Stepwise mutations of a nanobody against elongation factor 1-beta

The target is elongation factor 1-beta from a Candidatus Bathyarchaeota archaeon: MKERLVMVQLKIFPENNEVNLEKLKRDITSVLPQTMNIKKIVEEDLAYGYKVLKAFITMPEETEGGTTKLEEIISSVSGVTQVDVELVWRYEF

The starting nanobody, numbered sequentially rather than by an antibody scheme: QVQLVESGGGLVQAGGSLRLSCAASGSIQSILAMGWYRQAPGKQRELVAAIADTVFEEYADSVKGRFTLSRDNAKNTVYLQMNSLKPEDTAVYYCNVEDRGDYWGQGTQVTVSS

Predicted complex (target, then binder):
């Protein structure tokens, strides 16, 4: 049976404007389990040189803990202060 | 509370082009994510293209390089430009928005003759 996936759209807030965003993207990638796949990460200017990351990550619909699990994993990365889930939708590609 | 209206379908020769539109109205501030699905007779419905925010788009392998999404946020409309059409692209095309509900348009027929 083919496992059903969802796309999770996230906003990831670095601790401050001194956080190395390229390193942060790599660190986030390295902590994700094999079932959670980054499709895209972009930087979004927020204010005064401070940027946030906007990420598009697929995961199984039946992931234990749902999006809370993904939020917890990313929040554990050094340099991340906040993670917001903006939208979840069926990823049926 | 969200209403979706597709347009732009029709009959076209192989190698030709069509542009589909999906206009959203009702209780929606902007389209956050939208998918184009298609269904040919006797086949399962398939997701062929999706656009999310202004920065994410993805296409099924069967249409990559031929189909292009775009959006006009002022009109709450998403477009699917379909180029180099093949007979196997013949289907009813539906737009879908999944945000606090599952909203579908009525579909628009695309027929590609050889």
């Amino acid at each position: 049976m083919k496992e059903r996936l969802v796309m999770v759209q996230l906003k990831i807030f670095p601790e401050n404007n001194e956080v190395n965003l390229e390193k942060l993207k790599r660190d986030i990638t390295s902590v994700l389990p094999q079932t959670m796949n980054i499709k895209k990460i972009v930087e979004e200017d927020l204010a005064y040189g401070y940027k946030v990351l906007k990420a598009f990550i697929t995961m199984p619909e039946e992931t234990e803990g749902g999006t809370t699990k993904l939020e917890e994993i990313i929040s554990s990365v050094s340099g991340v202060t906040q993670v917001d889930v903006e939208l979840v939708w069926r990823y049926e590609f | 509370q969200v209403q979706l209206v597709e347009s732009g379908g029709g009959l076209v020769q192989a190698g030709g082009s069509l542009r589909l539109s999906c206009a959203a109205s009702g209780s929606i501030q902007s389209i956050l994510a939208m998918g184009w699905y298609r269904q040919a007779p006797g086949k399962q419905r398939e997701l062929v293209a999706a656009i999310a925010d202004t920065v994410f788009e993805e296409y099924a392998d069967s249409v990559k390089g031929r189909f292009t999404l775009s959006r006009d946020n002022a009109k709450n409309t998403v477009y699917l430009q379909m180029n180099s059409l093949k007979p196997e692209d013949t289907a009813v095309y539906y737009c879908n928005v999944e945000d606090r509900g599952d909203y579908w348009g009525q579909g628009t027929q695309v027929t590609v003759s050889s």

All structures and binding effects here are predictions from modelled interfaces, and none is measured.

The first step makes D53→Y, V55→E, F56→L and E58→L in the binder's CDR2. Is the variant better than, worse than or tied with its parent, the best design so far?

Prediction: Much worse, and the model cannot place it reliably. In the parent, binder D53 and E58 form salt bridges with target K54 and K39, while binder V55 and F56 lie against the target's own F56. Removing both bridges may be costly, but no single mutation can be blamed.

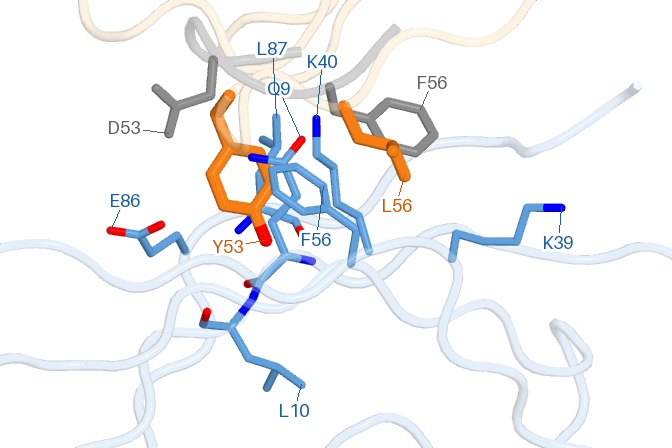
Binder F56→L and D53→Y overlaid on the parent's pose near target Q9, K40 and F56, with old side chains gray, new ones orange and target residues blue. In every panel, a dashed line is a polar contact in that particular model; the description keeps to bonds found in a majority of the models.

Do A33→E in CDR1 and Y59→I in CDR2 make this nanobody a weaker binder?

Prediction: Yes, far weaker, with no dependable pose. Binder A33 rests on target W89, and binder Y59 only grazes target F93. Burying a carboxylate against a tryptophan ring is a plausible cause, though the pair changes together.

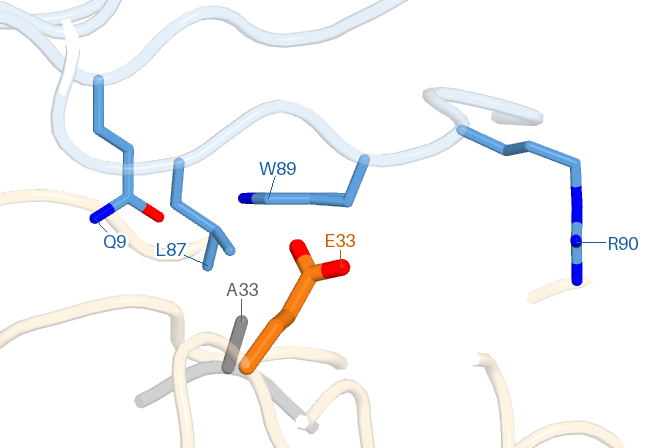
Binder A33→E overlaid on the parent's pose near target L87, W89 and R90.

True or false: A33→V alone strengthens binding to the target.

Prediction: True, binding improves. The valine keeps alanine's contact with target W89 and also reaches target L87, which binder D99 stops touching. Its extra methyl groups probably fill this nonpolar patch better. The variant becomes the parent.

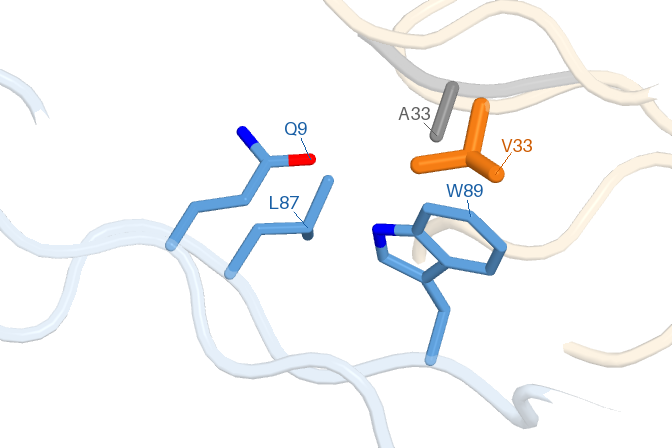
Binder A33→V beside target Q9, L87 and W89.

Are A50→G, D53→N and V55→Q in CDR2, with E98→V in CDR3, worth making?

Prediction: Probably not; binding falls sharply and the pose is uncertain. Glycine removes the methyl that binder A50 sets against target W89 and F93, and asparagine lacks the charge that pairs with target K54. Glutamine brings polarity beside target F56, and valine drops the binder's acid near target W89. Any of these could contribute.

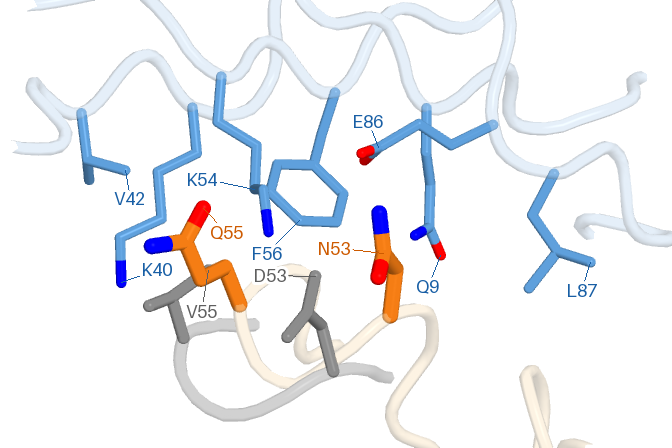
Binder D53→N and V55→Q overlaid on the parent's pose near target K40, K54 and F56.

Is the CDR2 pair A52→I and V55→I affinity-enhancing, affinity-reducing or affinity-neutral?

Prediction: Affinity-enhancing. Binder position 52, which touched only target W89, now spans target F56 and W89. Binder I55 keeps the backbone hydrogen bond to target K40 and the contact with target F56, and adds side-chain contact with target K40 and V42.

Binder L47 also reaches target W89, while binder F56 leaves that ring and binder E98 loses a hydrogen bond to the backbone of target R90. Fuller nonpolar coverage seems to outweigh the losses. Both isoleucines are carried forward.

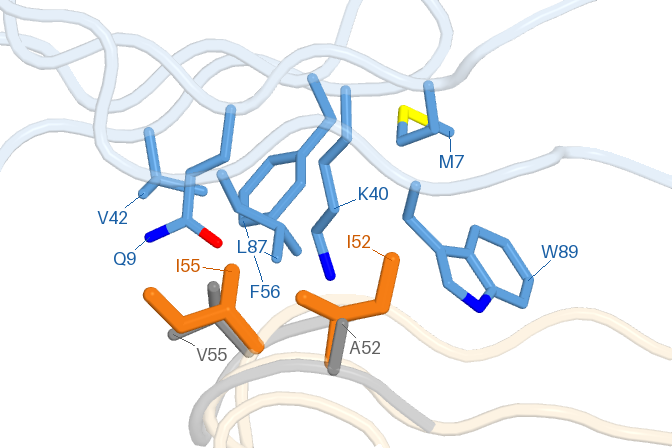
Binder V55→I and A52→I among target K40, V42, F56 and W89.

How should the CDR1 variant I28→L be tagged: better, worse or tie?

Prediction: Tie. Neither side chain makes lasting contact with the target, so little change is unsurprising. The parent keeps I28.

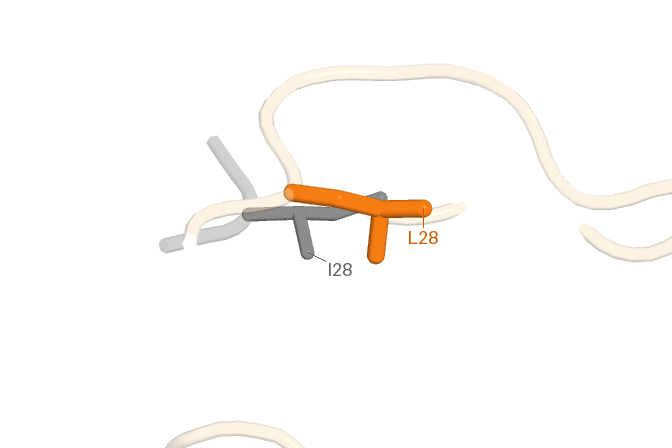
Binder I28→L, with no target residue near enough to draw.

Do A50→W and F56→N in CDR2 weaken binding?

Prediction: Yes, greatly, and no clear binding pose emerges. Tryptophan may be too large for the space binder A50 occupies against target W89 and F93. Asparagine also replaces a ring that touches target M7, K39, K40 and F56 with a small polar group. The parent stands.

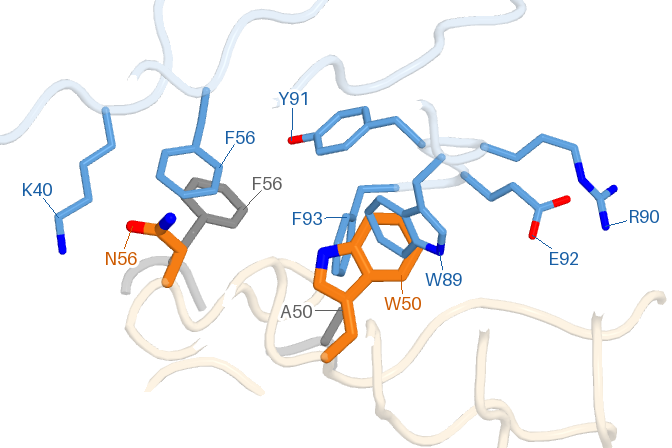
Binder F56→N and A50→W overlaid on the parent's pose near target F56, W89 and F93.

True or false: D53→W in CDR2 with E98→W in CDR3 strengthens binding.

Prediction: False; binding gets much weaker. Binder D53 has a hydrogen bond to target Q9 and a salt bridge to target K54, whereas W53 finds no stable partner. Binder W98 extends the glutamate's contact with target W89 to target L87, but binder V33 and L47 lose contact with this patch, and binder I55 loses its backbone hydrogen bond. The new ring contact apparently cannot make up for these losses.

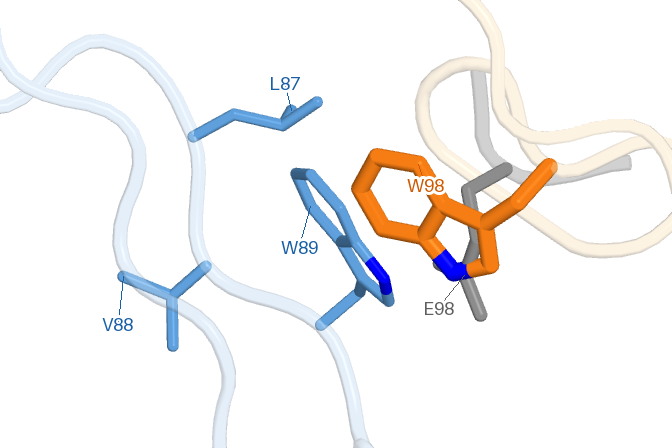
Binder E98→W beside target L87, V88 and W89.

What about F56→W and E58→W in CDR2: are they worth it?

Prediction: Probably not; binding drops steeply, and the variant has no trustworthy placement. Binder E58 pairs with target K39, hydrogen-bonds to target Y91 and lies against target Y91 and F93. Tryptophan cannot reproduce its carboxylate chemistry, and enlarging binder F56 as well may crowd the interface.

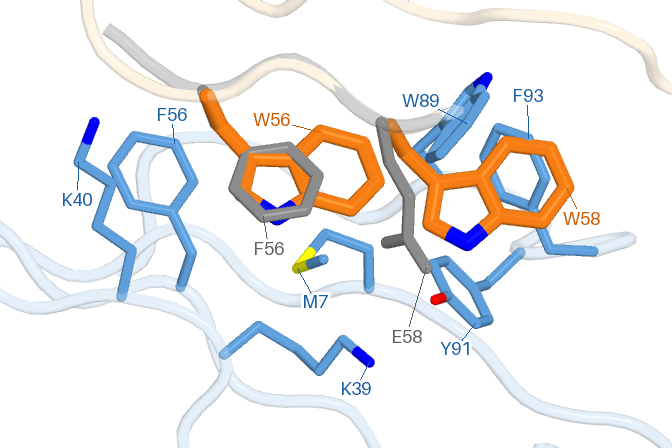
Binder F56→W and E58→W overlaid on the parent's pose near target K39, F56, Y91 and F93.

Which category fits F56→V in CDR2 with E98→F in CDR3: affinity-enhancing, affinity-reducing or affinity-neutral?

Prediction: Affinity-enhancing. Binder V56 gives up target M7 and K39 but stays against target K40 and F56. Binder F98 covers target L87 and W89, where glutamate touched only W89. Binder D53 and E58 also settle closer against target Q9 and K39, respectively.

Since W98 reaches the same residues as F98, the earlier double-tryptophan loss may owe more to position 53 or to excess bulk than to having a ring at 98. Both mutations enter the parent, with the credit undivided.

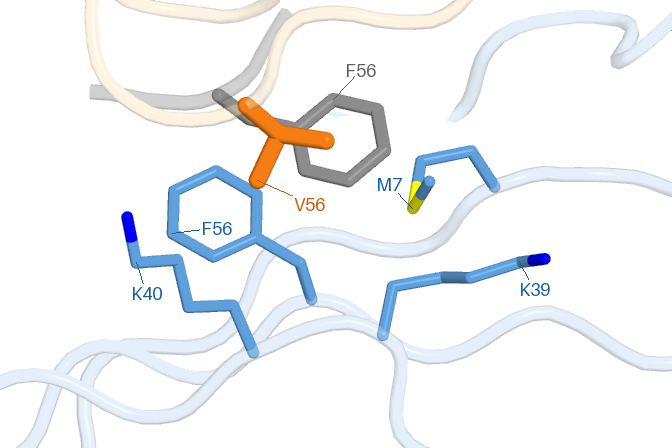
Binder F56→V beside target M7, K39, K40 and F56.

Is a variant with A50→L, V56→I and Y59→A in CDR2 and F98→L in CDR3 better, worse or a tie?

Prediction: Far worse, with its pose unresolved. The binder gains bulk at 50, against target W89 and F93, and at 56, against target K40 and F56, while losing the rings at 59 and 98. All the new side chains are nonpolar, which suggests that shape matters as well as hydrophobicity.

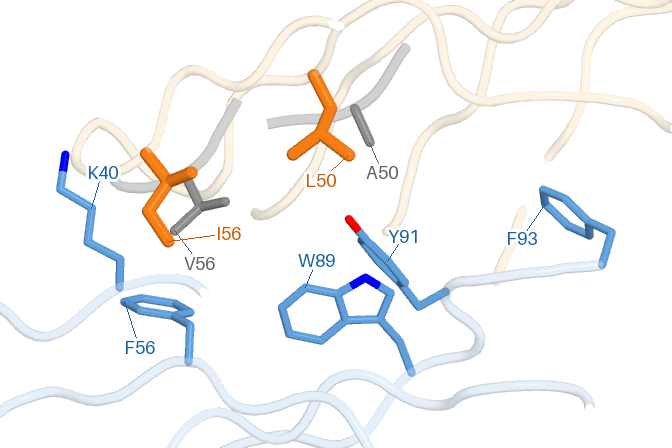
Binder V56→I and A50→L near target K40, F56, W89 and F93.

Do Q29→A and M34→I in CDR1 make the nanobody a weaker binder?

Prediction: No, binding is about the same. Neither position engages the target steadily before or after, and binder E58 slips away from target K39 at no evident cost. Neither mutation is kept at this step.

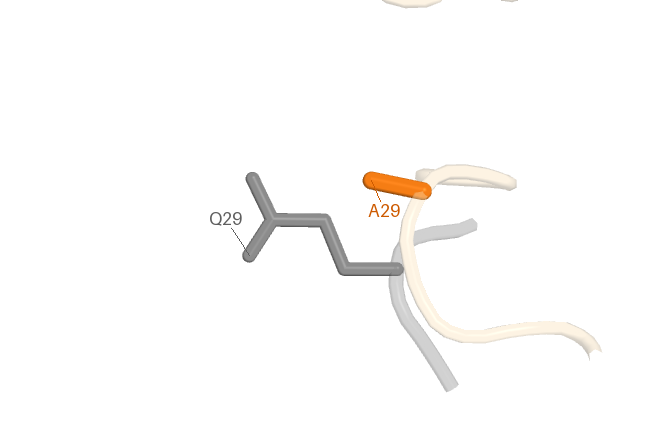
Binder Q29→A, with no target residue in range.

True or false: I52→T, D53→E, I55→T and E58→G, all in CDR2, strengthen binding.

Prediction: False; binding is far weaker, and the model settles on no firm pose. The threonines put hydroxyls where the binder's isoleucines cover target V42, F56 and W89, and glycine removes the side chain that meets target Y91. Glutamate at 53 keeps the charge, but its length may misalign it with target Q9 and K54. These effects cannot be separated.

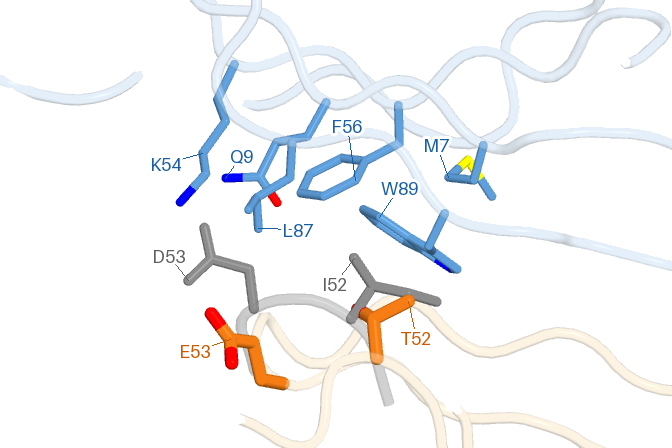
Binder D53→E and I52→T near target Q9, K54, F56 and W89.

Is it worth reverting with I55→V while adding Y59→M, both in CDR2?

Prediction: Probably not; a large loss of binding is expected. Binder V55 still touches target K40, V42 and F56 but lacks the backbone hydrogen bond, and M59 loses tyrosine's faint contact with target F93. The pose shifts: framework Y37 trades its hydrogen bond to target E92 for one to the backbone of target R90, and framework L47 leaves target E92 and F93.

Valine makes that bond to target K40 in the starting design, so the shift may stem from M59 or from the combination. The parent is unchanged.

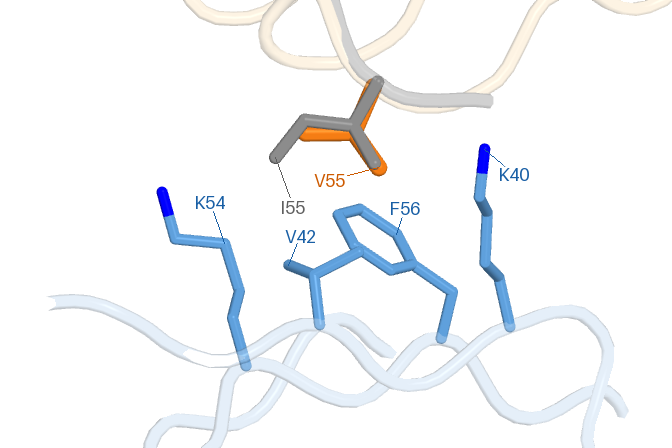
Binder I55→V beside target K40, V42 and F56.

Taken together, are I52→V, I55→P and E58→P in CDR2 and F98→L in CDR3 affinity-enhancing, affinity-reducing or affinity-neutral?

Prediction: Strongly affinity-reducing, with no reliable docking. Proline has no backbone NH and restricts the chain, so it could disrupt binder I55's backbone bond to target K40, and it removes the side chain that hydrogen-bonds to target Y91. Smaller residues at binder 52 and 98 may also cover target W89 less fully.

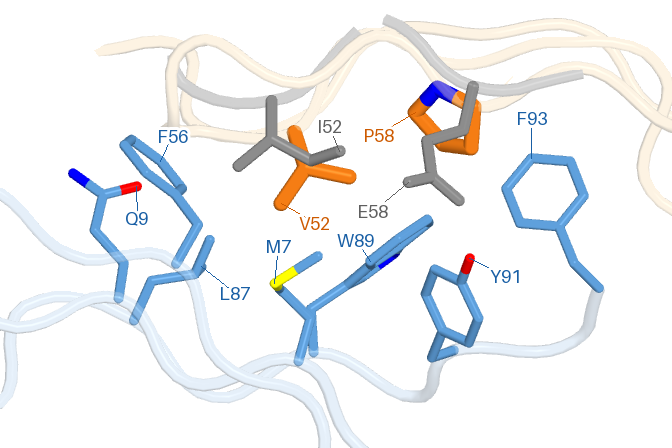
Binder E58→P and I52→V overlaid on the parent's pose near target F56, W89, Y91 and F93.

Which tag suits I28→L, L32→Y and M34→I in CDR1 with E57→T in CDR2: better, worse or tie?

Prediction: Better. None of the new side chains holds a steady target contact. Binder position 32 gives up target L87, which binder I31 takes over, and binder E58 loses touch with target K39.

The contacts do not really explain the gain, though CDR1 may sit differently. The earlier ties involving I28→L and M34→I hint at positions 32 or 57 without proving it. All four mutations join the parent.

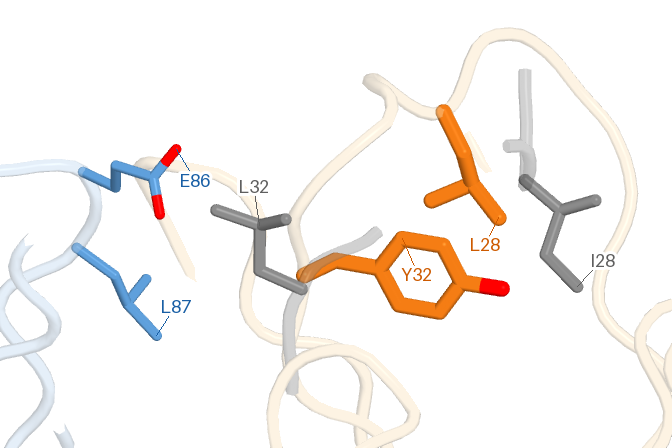
Binder L32→Y and I28→L, with target E86 and L87.

Do I31→V and V33→L in CDR1, with I55→R and Y59→Q in CDR2, weaken binding?

Prediction: Yes, by a wide margin, and the pose becomes doubtful. The mutations shorten the binder side chain touching target E86 and L87, lengthen the one against target W89 and remove the tyrosine near target F93. Arginine also brings positive charge to the nonpolar V42 and F56 patch of the target, near its K40 and K54, which is a plausible liability.

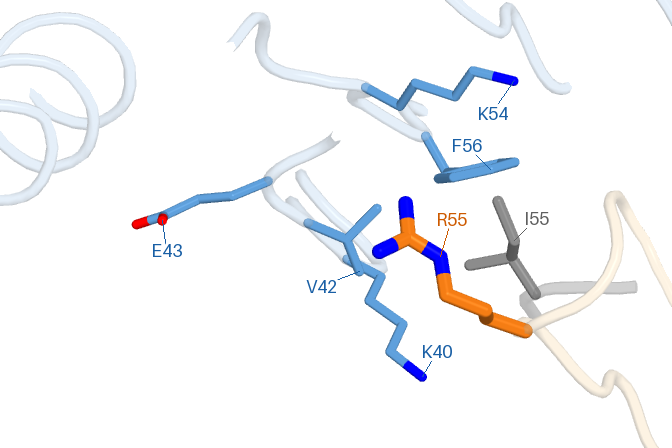
Binder I55→R overlaid on the parent's pose near target K40, V42, K54 and F56.

True or false: D53→H alone, in CDR2, strengthens binding.

Prediction: False; binding gets much weaker, and no convincing pose remains. This step isolates binder D53, which hydrogen-bonds to target Q9 and forms a salt bridge with target K54. Histidine is bulkier and has no negative charge. Those polar links therefore appear to be worth more than any repulsion between the aspartate and nearby target E86.

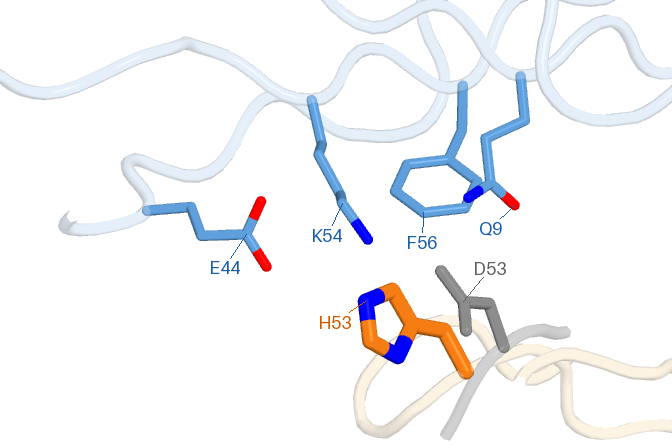
Binder D53→H overlaid on the parent's pose near target Q9, K54 and F56.

Would V33→R in CDR1 and Y59→N in CDR2 be worthwhile?

Prediction: Probably not; binding falls heavily. Binder R33 still touches target W89, and N59 brushes target F93 as tyrosine did. However, binder L47 and A50 lose target W89 and binder I31 loses target E86, while binder Y37 moves closer to target E92. The long, charged arginine may push its neighbours off the tryptophan, though N59 cannot be cleared. The parent stays.

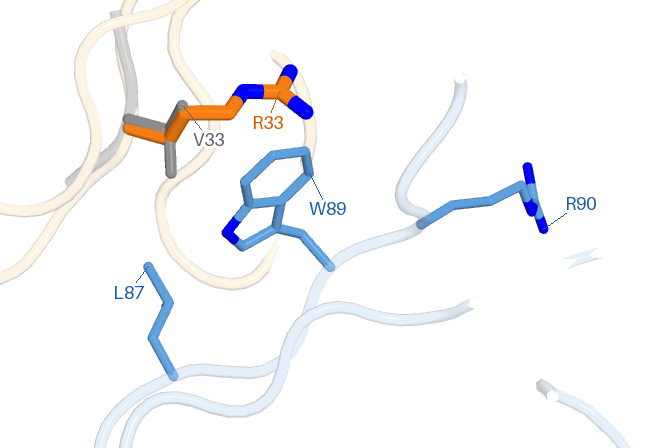
Binder V33→R beside target L87, W89 and R90.

The best design overall carries I28→L, L32→Y, A33→V, M34→I, A52→I, V55→I, F56→V, E57→T and E98→F. It is predicted to bind far better than the start, through a confidently modelled interface: QVQLVESGGGLVQAGGSLRLSCAASGSLQSIYVIGWYRQAPGKQRELVAAIIDTIVTEYADSVKGRFTLSRDNAKNTVYLQMNSLKPEDTAVYYCNVFDRGDYWGQGTQVTVSS

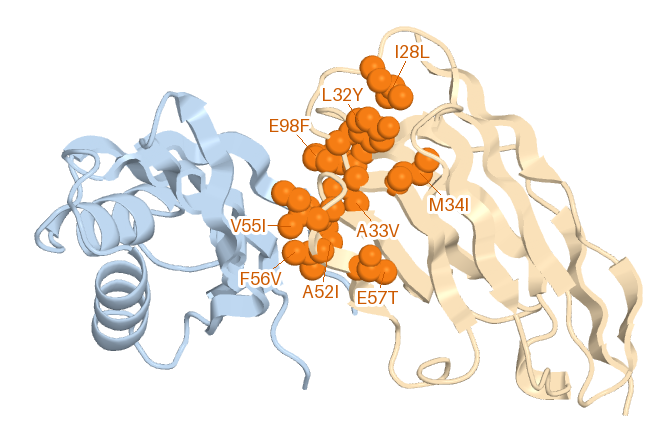
The final complex, with the target pale blue, the binder pale orange and side chains that differ from the start as orange spheres.

The predictions favor a close-fitting nonpolar surround for target W89: valine at binder 33, alanine at 50, isoleucine at 52, phenylalanine at 98 and framework L47. Binder I31 and F98 extend this cover to target L87, while I52, I55 and V56 gather around target F56.

They also favor keeping the polar anchors: binder D53 with target Q9 and K54, the backbone of binder I55 with target K40, binder E58 with target Y91, and binder Y37 with target E92. Replacing D53 with histidine is enough to cause a large predicted loss.

The other warnings come from combined mutations and are less certain. They argue against charge at binder 33 or 55, prolines in CDR2, and replacing A50, E58 or even the lightly engaged Y59. What the models favor for this target is moderate, well-shaped hydrophobic bulk added around intact polar contacts.